Scientist: The target is an HPt domain-containing protein from Thermodesulfobacteriota. What is the site like?

Colleague: It is a helical surface that mixes nonpolar side chains with polar and charged ones.

Scientist: The target sequence is: MADLQWNRDFALEQTGGDEELLEELLELFTISSAGDLEELKAAVAAEDPEEVIKAAHSIKGASASLGIEAIRELALAMEEDARQGSIGVARSRLAELEDLLALVQRI

The binder is a nanobody, starting from: EVQLVESGGGLVQPGRSLTLSCAASGSISGPPVDGWYRQAPGKQRELVAAISGERTLYADSVKGRFTISRDNAKNSIYLQMNSLRPEDTALYYCARYPAENLLVAYWGQGTQVTVSS

Computed backbone of the complex, before any changes:
Amino acid sequence: MADLQWNRDFALEQTGGDEELLEELLELFTISSAGDLEELKAAVAAEDPEEVIKAAHSIKGASASLGIEAIRELALAMEEDARQGSIGVARSRLAELEDLLALVQRI
Amino acid sequence: EVQLVESGGGLVQPGRSLTLSCAASGSISGPPVDGWYRQAPGKQRELVAAISGERTLYADSVKGRFTISRDNAKNSIYLQMNSLRPEDTALYYCARYPAENLLVAYWGQGTQVTVSS
Repeated sequence: MADLQWNRDFALEQTGGDEELLEELLELFTISSAGDLEELKAAVAAEDPEEVIKAAHSIKGASASLGIEAIRELALAMEEDARQGSIGVARSRLAELEDLLALVQRI
Repeated sequence: EVQLVESGGGLVQPGRSLTLSCAASGSISGPPVDGWYRQAPGKQRELVAAISGERTLYADSVKGRFTISRDNAKNSIYLQMNSLRPEDTALYYCARYPAENLLVAYWGQGTQVTVSS
């Protein structure tokens, strides 16, 4: 079972304790990361490491800012692999990322 | 650094329409997430609509009446507000977020929308 390893206390603290703002930021994350996921799928299909770097970097940063550790770690692994010219991690773990992103919509 | 300037607010009668514009300037890394917020007197600021690429979201209170759009060539964000109601009266702000850090928002000064008979 996928687990976001979500640090909600950290995320809430970043909003100054504003639960409404946190919910809004999670909604912004879902529409932004859905776009990044589509770019990542296209990059993998095109075997284009530079485009993998761009999409993974965006997902990594957004998830880090909201304390969504499982997504941050996976995006970092994809980004690091792509910086070495490989899309292997992105190709092999794309489905895992998609599942994790779907879980965010339920929190 | 990003600067945002809203325009298009005003006094309108209930049932009428307005279009708000947000002119963005400066640079941001990668495609941003943009939103419109509003704050009525004595109330908390609330998200009205947001856009990232082709994806949009709306507050339930405005669905079917408001439409957010973005013109990348003009670096502008729009909010089309139809069927305006007195409860839509508020100071409207646009905001721009770097996609890689949603805790950092750039805000405009706001434009006032007043819906009254």

Colleague: Numbering runs sequentially along each chain, without an antibody scheme. Every structure and effect here comes from a model that predicts the complex and rates its interface, so none is measured. Each candidate is compared with the parent sequence, the best design so far.

Scientist: What does the replacement S52A do in CDR2?

Colleague: The modelled interface is about as good as before, so the parent stays. Serine rests against target I31, and alanine touches both I31 and S32. The hydroxyl seems dispensable.

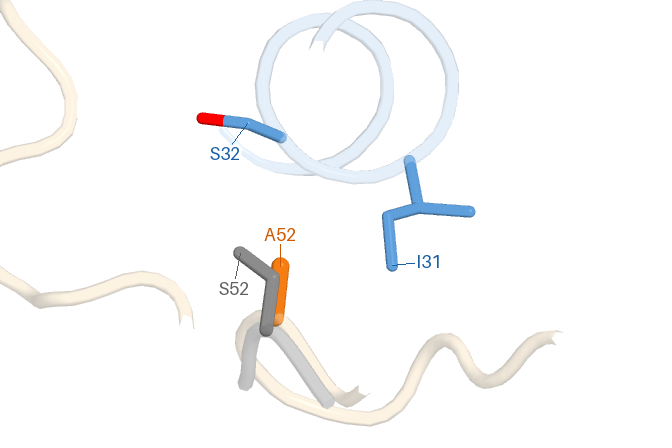
S52A beside target I31 and S32, with the old side chain gray, the new one orange and target residues blue. In every panel, a dashed line is a polar contact in that particular model; the text goes by what most predictions agree on, which may be fewer bonds.

Scientist: And L103V, in CDR3?

Colleague: It ties with the parent in silico and is not kept. The shorter valine still meets target Q14 and S65. Binder L102 gains a backbone hydrogen bond to target S65, with no net benefit.

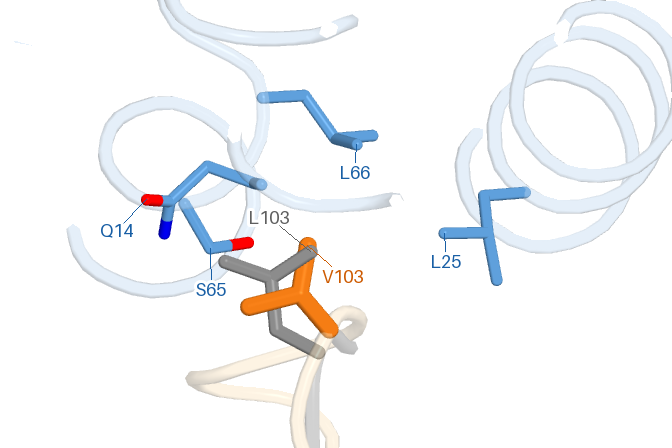
L103V with target Q14, L25, S65 and L66.

Scientist: What about V33D in CDR1?

Colleague: It is predicted to destabilize the complex, so valine stays. Valine lies against target L28, whereas aspartate hydrogen bonds to target S32. That bond probably cannot repay losing a nonpolar contact and drawing a charge out of water.

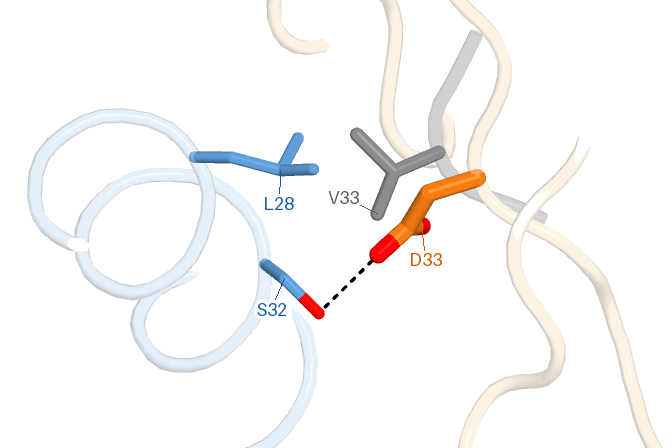
V33D near target L28 and S32.

Scientist: How does L102D in CDR3 fare?

Colleague: The modelled interface deteriorates sharply, and the candidate is dropped. Leucine nestles among target L28, F29 and A62. With aspartate the binder cannot be placed reliably, so its contacts are unknown, but a carboxylate is likely a poor match for that hydrophobic patch.

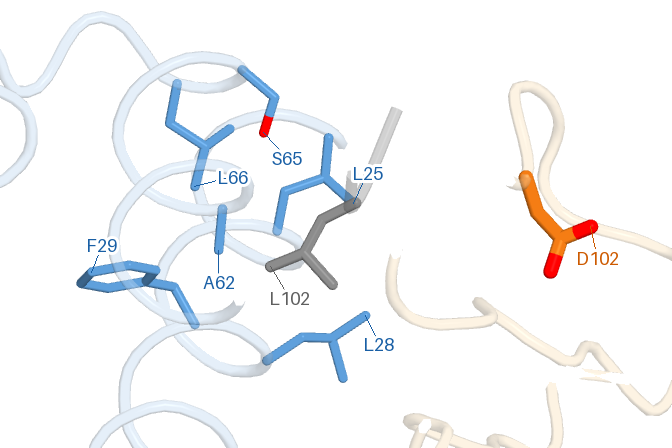
L102D laid onto the parent's pose, with target L28, F29, A62 and their neighbors.

Scientist: What happens with S29W in CDR1?

Colleague: This candidate outperforms the parent in silico and becomes the new parent sequence. Serine has no consistent partner, while tryptophan reaches target H57 and S58. Its broad ring plausibly covers surface that serine is too short to touch.

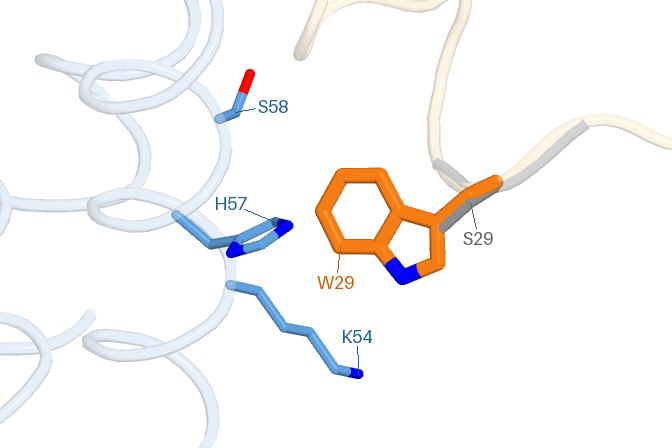
S29W with target K54, H57 and S58.

Scientist: With W29 in place, what does S52A do?

Colleague: Again the predicted stability hardly moves, and serine stays. Alanine keeps target I31 and adds S32, as before, so either small side chain appears to fit.

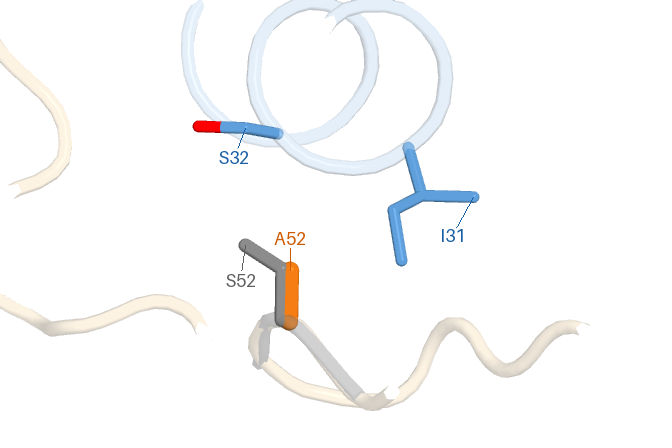
S52A next to target I31 and S32.

Scientist: And L103Y?

Colleague: It underperforms by a wide margin in silico and is discarded. Tyrosine retains leucine's contacts with target Q14 and S65, adds T15, L25 and L66, and hydrogen bonds to the backbone of target A11. Those gains don't explain the result, though the ring may be too bulky to sit comfortably.

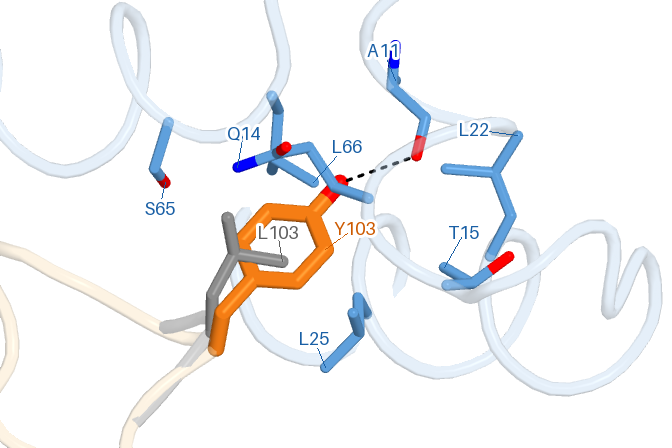
L103Y among target A11, Q14, T15, L25, S65 and L66.

Scientist: What about L103T?

Colleague: The modelled interface holds level, leaving the parent unchanged. Like valine, threonine keeps target Q14 and S65, and the backbone of binder L102 bonds to S65. A compact side chain seems acceptable here even when it is polar.

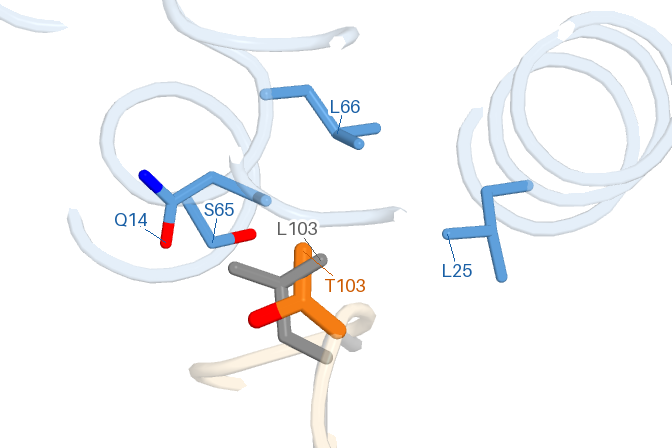
L103T with target Q14, L25, S65 and L66.

Scientist: How does S52D compare?

Colleague: The modelled interface deteriorates, so it is not adopted. Aspartate touches target I31 just as serine does, so the contacts give no clear cause. Since alanine is tolerated, I suspect the cost is a charge beside a nonpolar side chain.

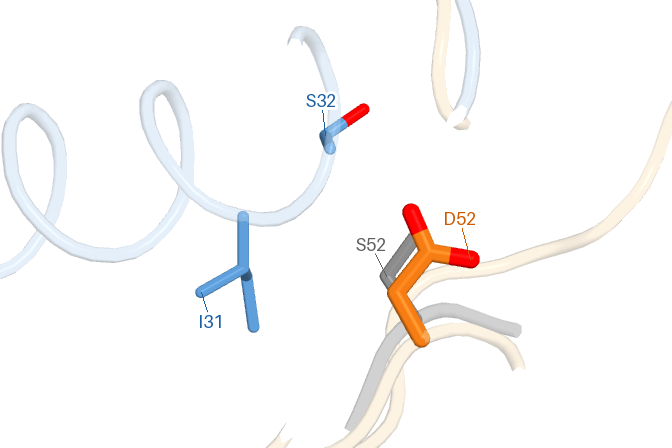
S52D beside target I31 and S32.

Scientist: What does A105V do in CDR3?

Colleague: It is predicted to stabilize the complex and joins W29 in the parent sequence. Neither alanine nor valine makes a lasting contact with the target, so any explanation is indirect. The branched valine might help hold the loop in shape.

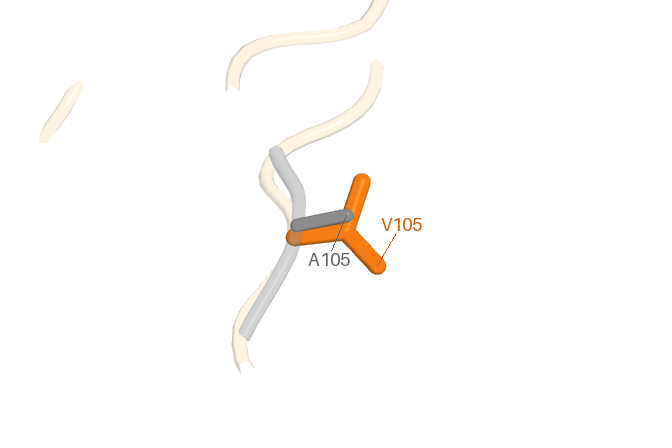
A105V, with no target residue close enough to be drawn.

Scientist: And R55E, in CDR2?

Colleague: It performs much like the parent in silico, and arginine stays. Arginine lies along target I31 and A34 and forms a salt bridge with E38. Glutamate keeps only the packing, and binder Y97 loses target L25. Tolerance of a reversed charge suggests that the bridge contributes little.

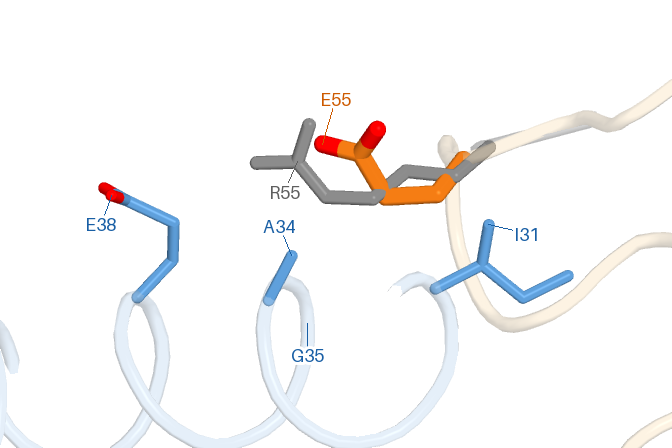
R55E with target I31, A34, G35 and E38.

Scientist: What comes of W29L?

Colleague: This replacement is predicted to destabilize the complex, so tryptophan remains. In this parent the ring touches target K54, H57 and S58, and leucine holds none of them. Binder R55 also loses its salt bridge, and binder Y97 its contact with target L25. Hydrophobicity alone seems insufficient without the ring's reach.

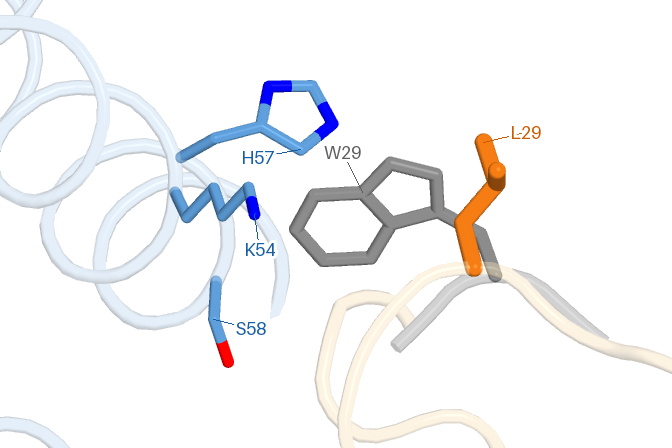
W29L near target K54, H57 and S58.

Scientist: How about R55H?

Colleague: No real change in stability is predicted, and the parent stands. Histidine keeps target I31 and A34 without the bridge to E38. Binder V33 slips off target L28 and binder Y97 off target L25, at no evident cost.

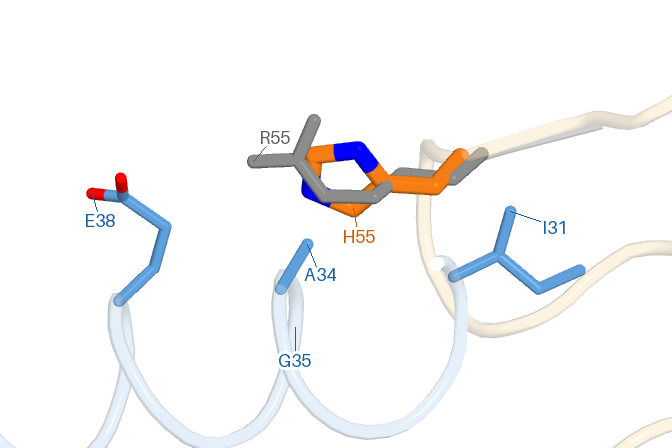
R55H with target I31, A34, G35 and E38.

Scientist: What does Y97R do in CDR3?

Colleague: The modelled interface improves, and R97 is carried forward with W29 and V105. Tyrosine leans on target L25 and L28. Arginine keeps L28 and forms a salt bridge with target E24, probably because its long chain can pack while its tip pairs with the acid. Meanwhile binder L103 picks up target L25, and binder W29 lets go of target S58.

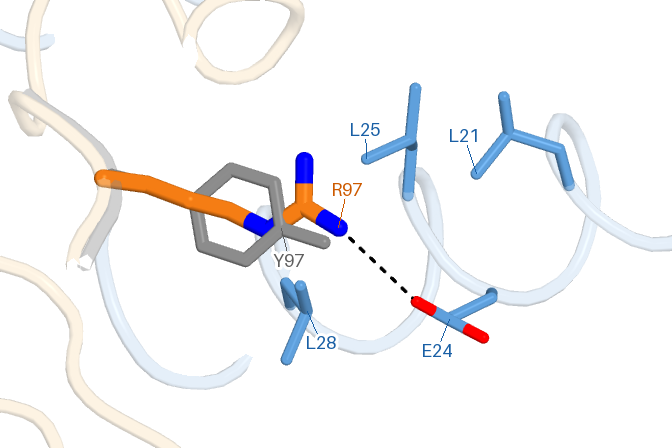
Y97R among target L21, E24, L25 and L28.

Scientist: And L103I on that parent?

Colleague: The two are about even in silico, so leucine stays. Leucine touches target Q14, L25 and S65, while isoleucine keeps only Q14, and binder L57 loses target I31. The exact packing at position 103 seems to matter little among side chains of modest size.

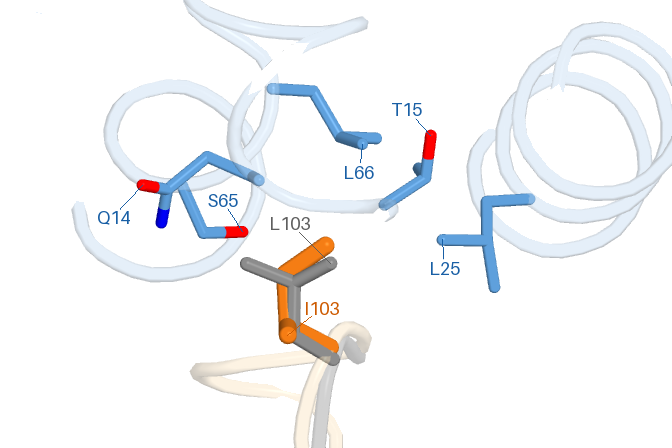
L103I with target Q14, T15, L25, S65 and L66.

Scientist: What is the effect of L102Y?

Colleague: It underperforms in silico and is set aside. Tyrosine keeps leucine's contacts with target L28, F29 and A62, adds L25 and L66, and hydrogen bonds to S32. However, binder L103 loses target L25. The larger ring may crowd its neighbor in a patch that leucine already fills well.

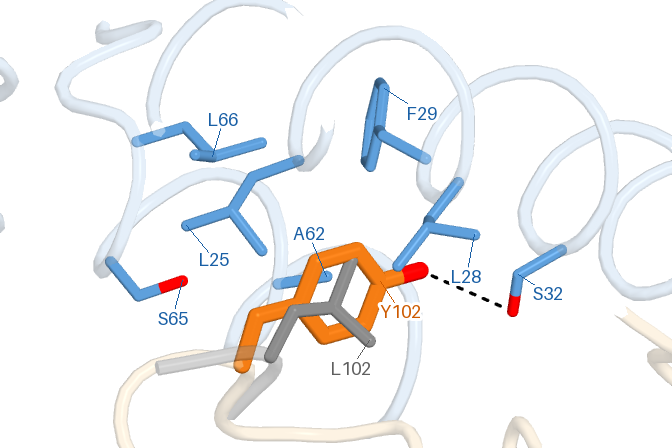
L102Y among target L25, L28, F29, S32, A62 and L66.

Scientist: What about A50L in CDR2?

Colleague: It is predicted to destabilize the complex severely, so alanine is retained. Alanine only grazes target L28 and I31, while leucine presses against both. Binder L47, S52 and L103 then lose contact with target E24, S32 and L25, respectively, which suggests that the added bulk wedges the surfaces apart.

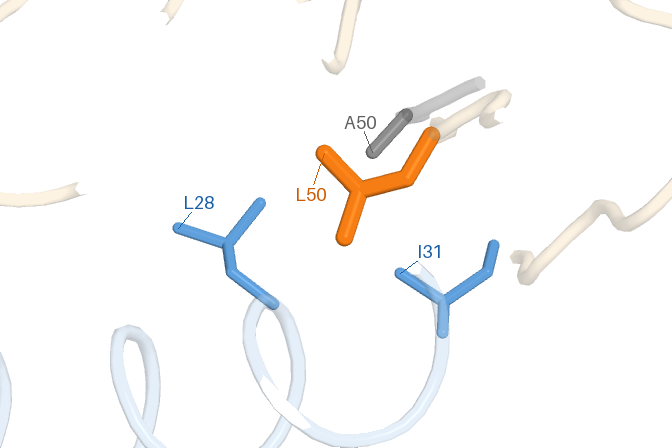
A50L facing target L28 and I31.

Scientist: And R55L?

Colleague: The modelled interface neither improves nor deteriorates appreciably, and the parent is kept. Leucine preserves the contacts with target I31 and A34 but cannot pair with E38. As with glutamate and histidine, that bridge looks optional.

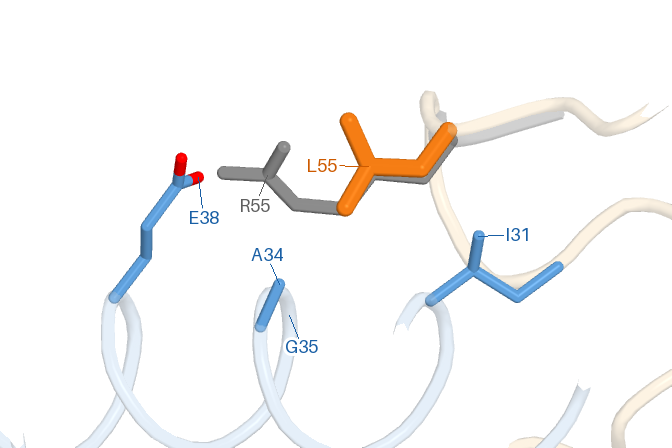
R55L with target I31, A34, G35 and E38.

Scientist: Which design is best overall?

Colleague: The one carrying S29W, Y97R and A105V. It far outperforms the start in silico, and its interface is predicted with confidence. Its sequence is: EVQLVESGGGLVQPGRSLTLSCAASGSIWGPPVDGWYRQAPGKQRELVAAISGERTLYADSVKGRFTISRDNAKNSIYLQMNSLRPEDTALYYCARRPAENLLVVYWGQGTQVTVSS

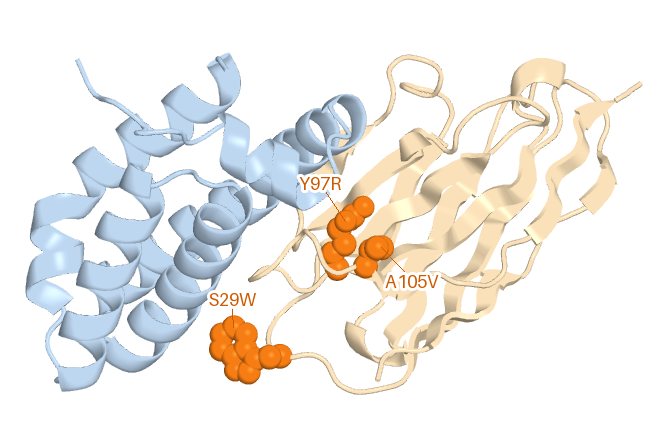
The whole final complex, with the target pale blue, the binder pale orange and the side chains of W29, R97 and V105 as orange spheres.

Scientist: So what does this target want from a binder?

Colleague: The predictions favor a nonpolar center, with leucine at binder position 102 against target L28, F29 and A62, and valine at 33 against L28. Around it they favor tryptophan at 29 beside target K54 and H57, arginine at 97 paired with target E24, and valine at 105, which makes no steady target contact. In the model, binder Y37 and L47 also meet target E24, binder L57 lies on target E27 and I31, and binder E100 shares a backbone hydrogen bond with target A62, though no candidate tests those four.

Binder position 55 tolerates varied chemistry, and 103 accepts leucine, isoleucine, valine or threonine. Position 50 is best left small, and 52 small and uncharged. The predictions argue against aspartate at 33, 52 or 102, leucine at 29 or 50, and tyrosine at 102 or 103, even where the larger side chain touches more of the target.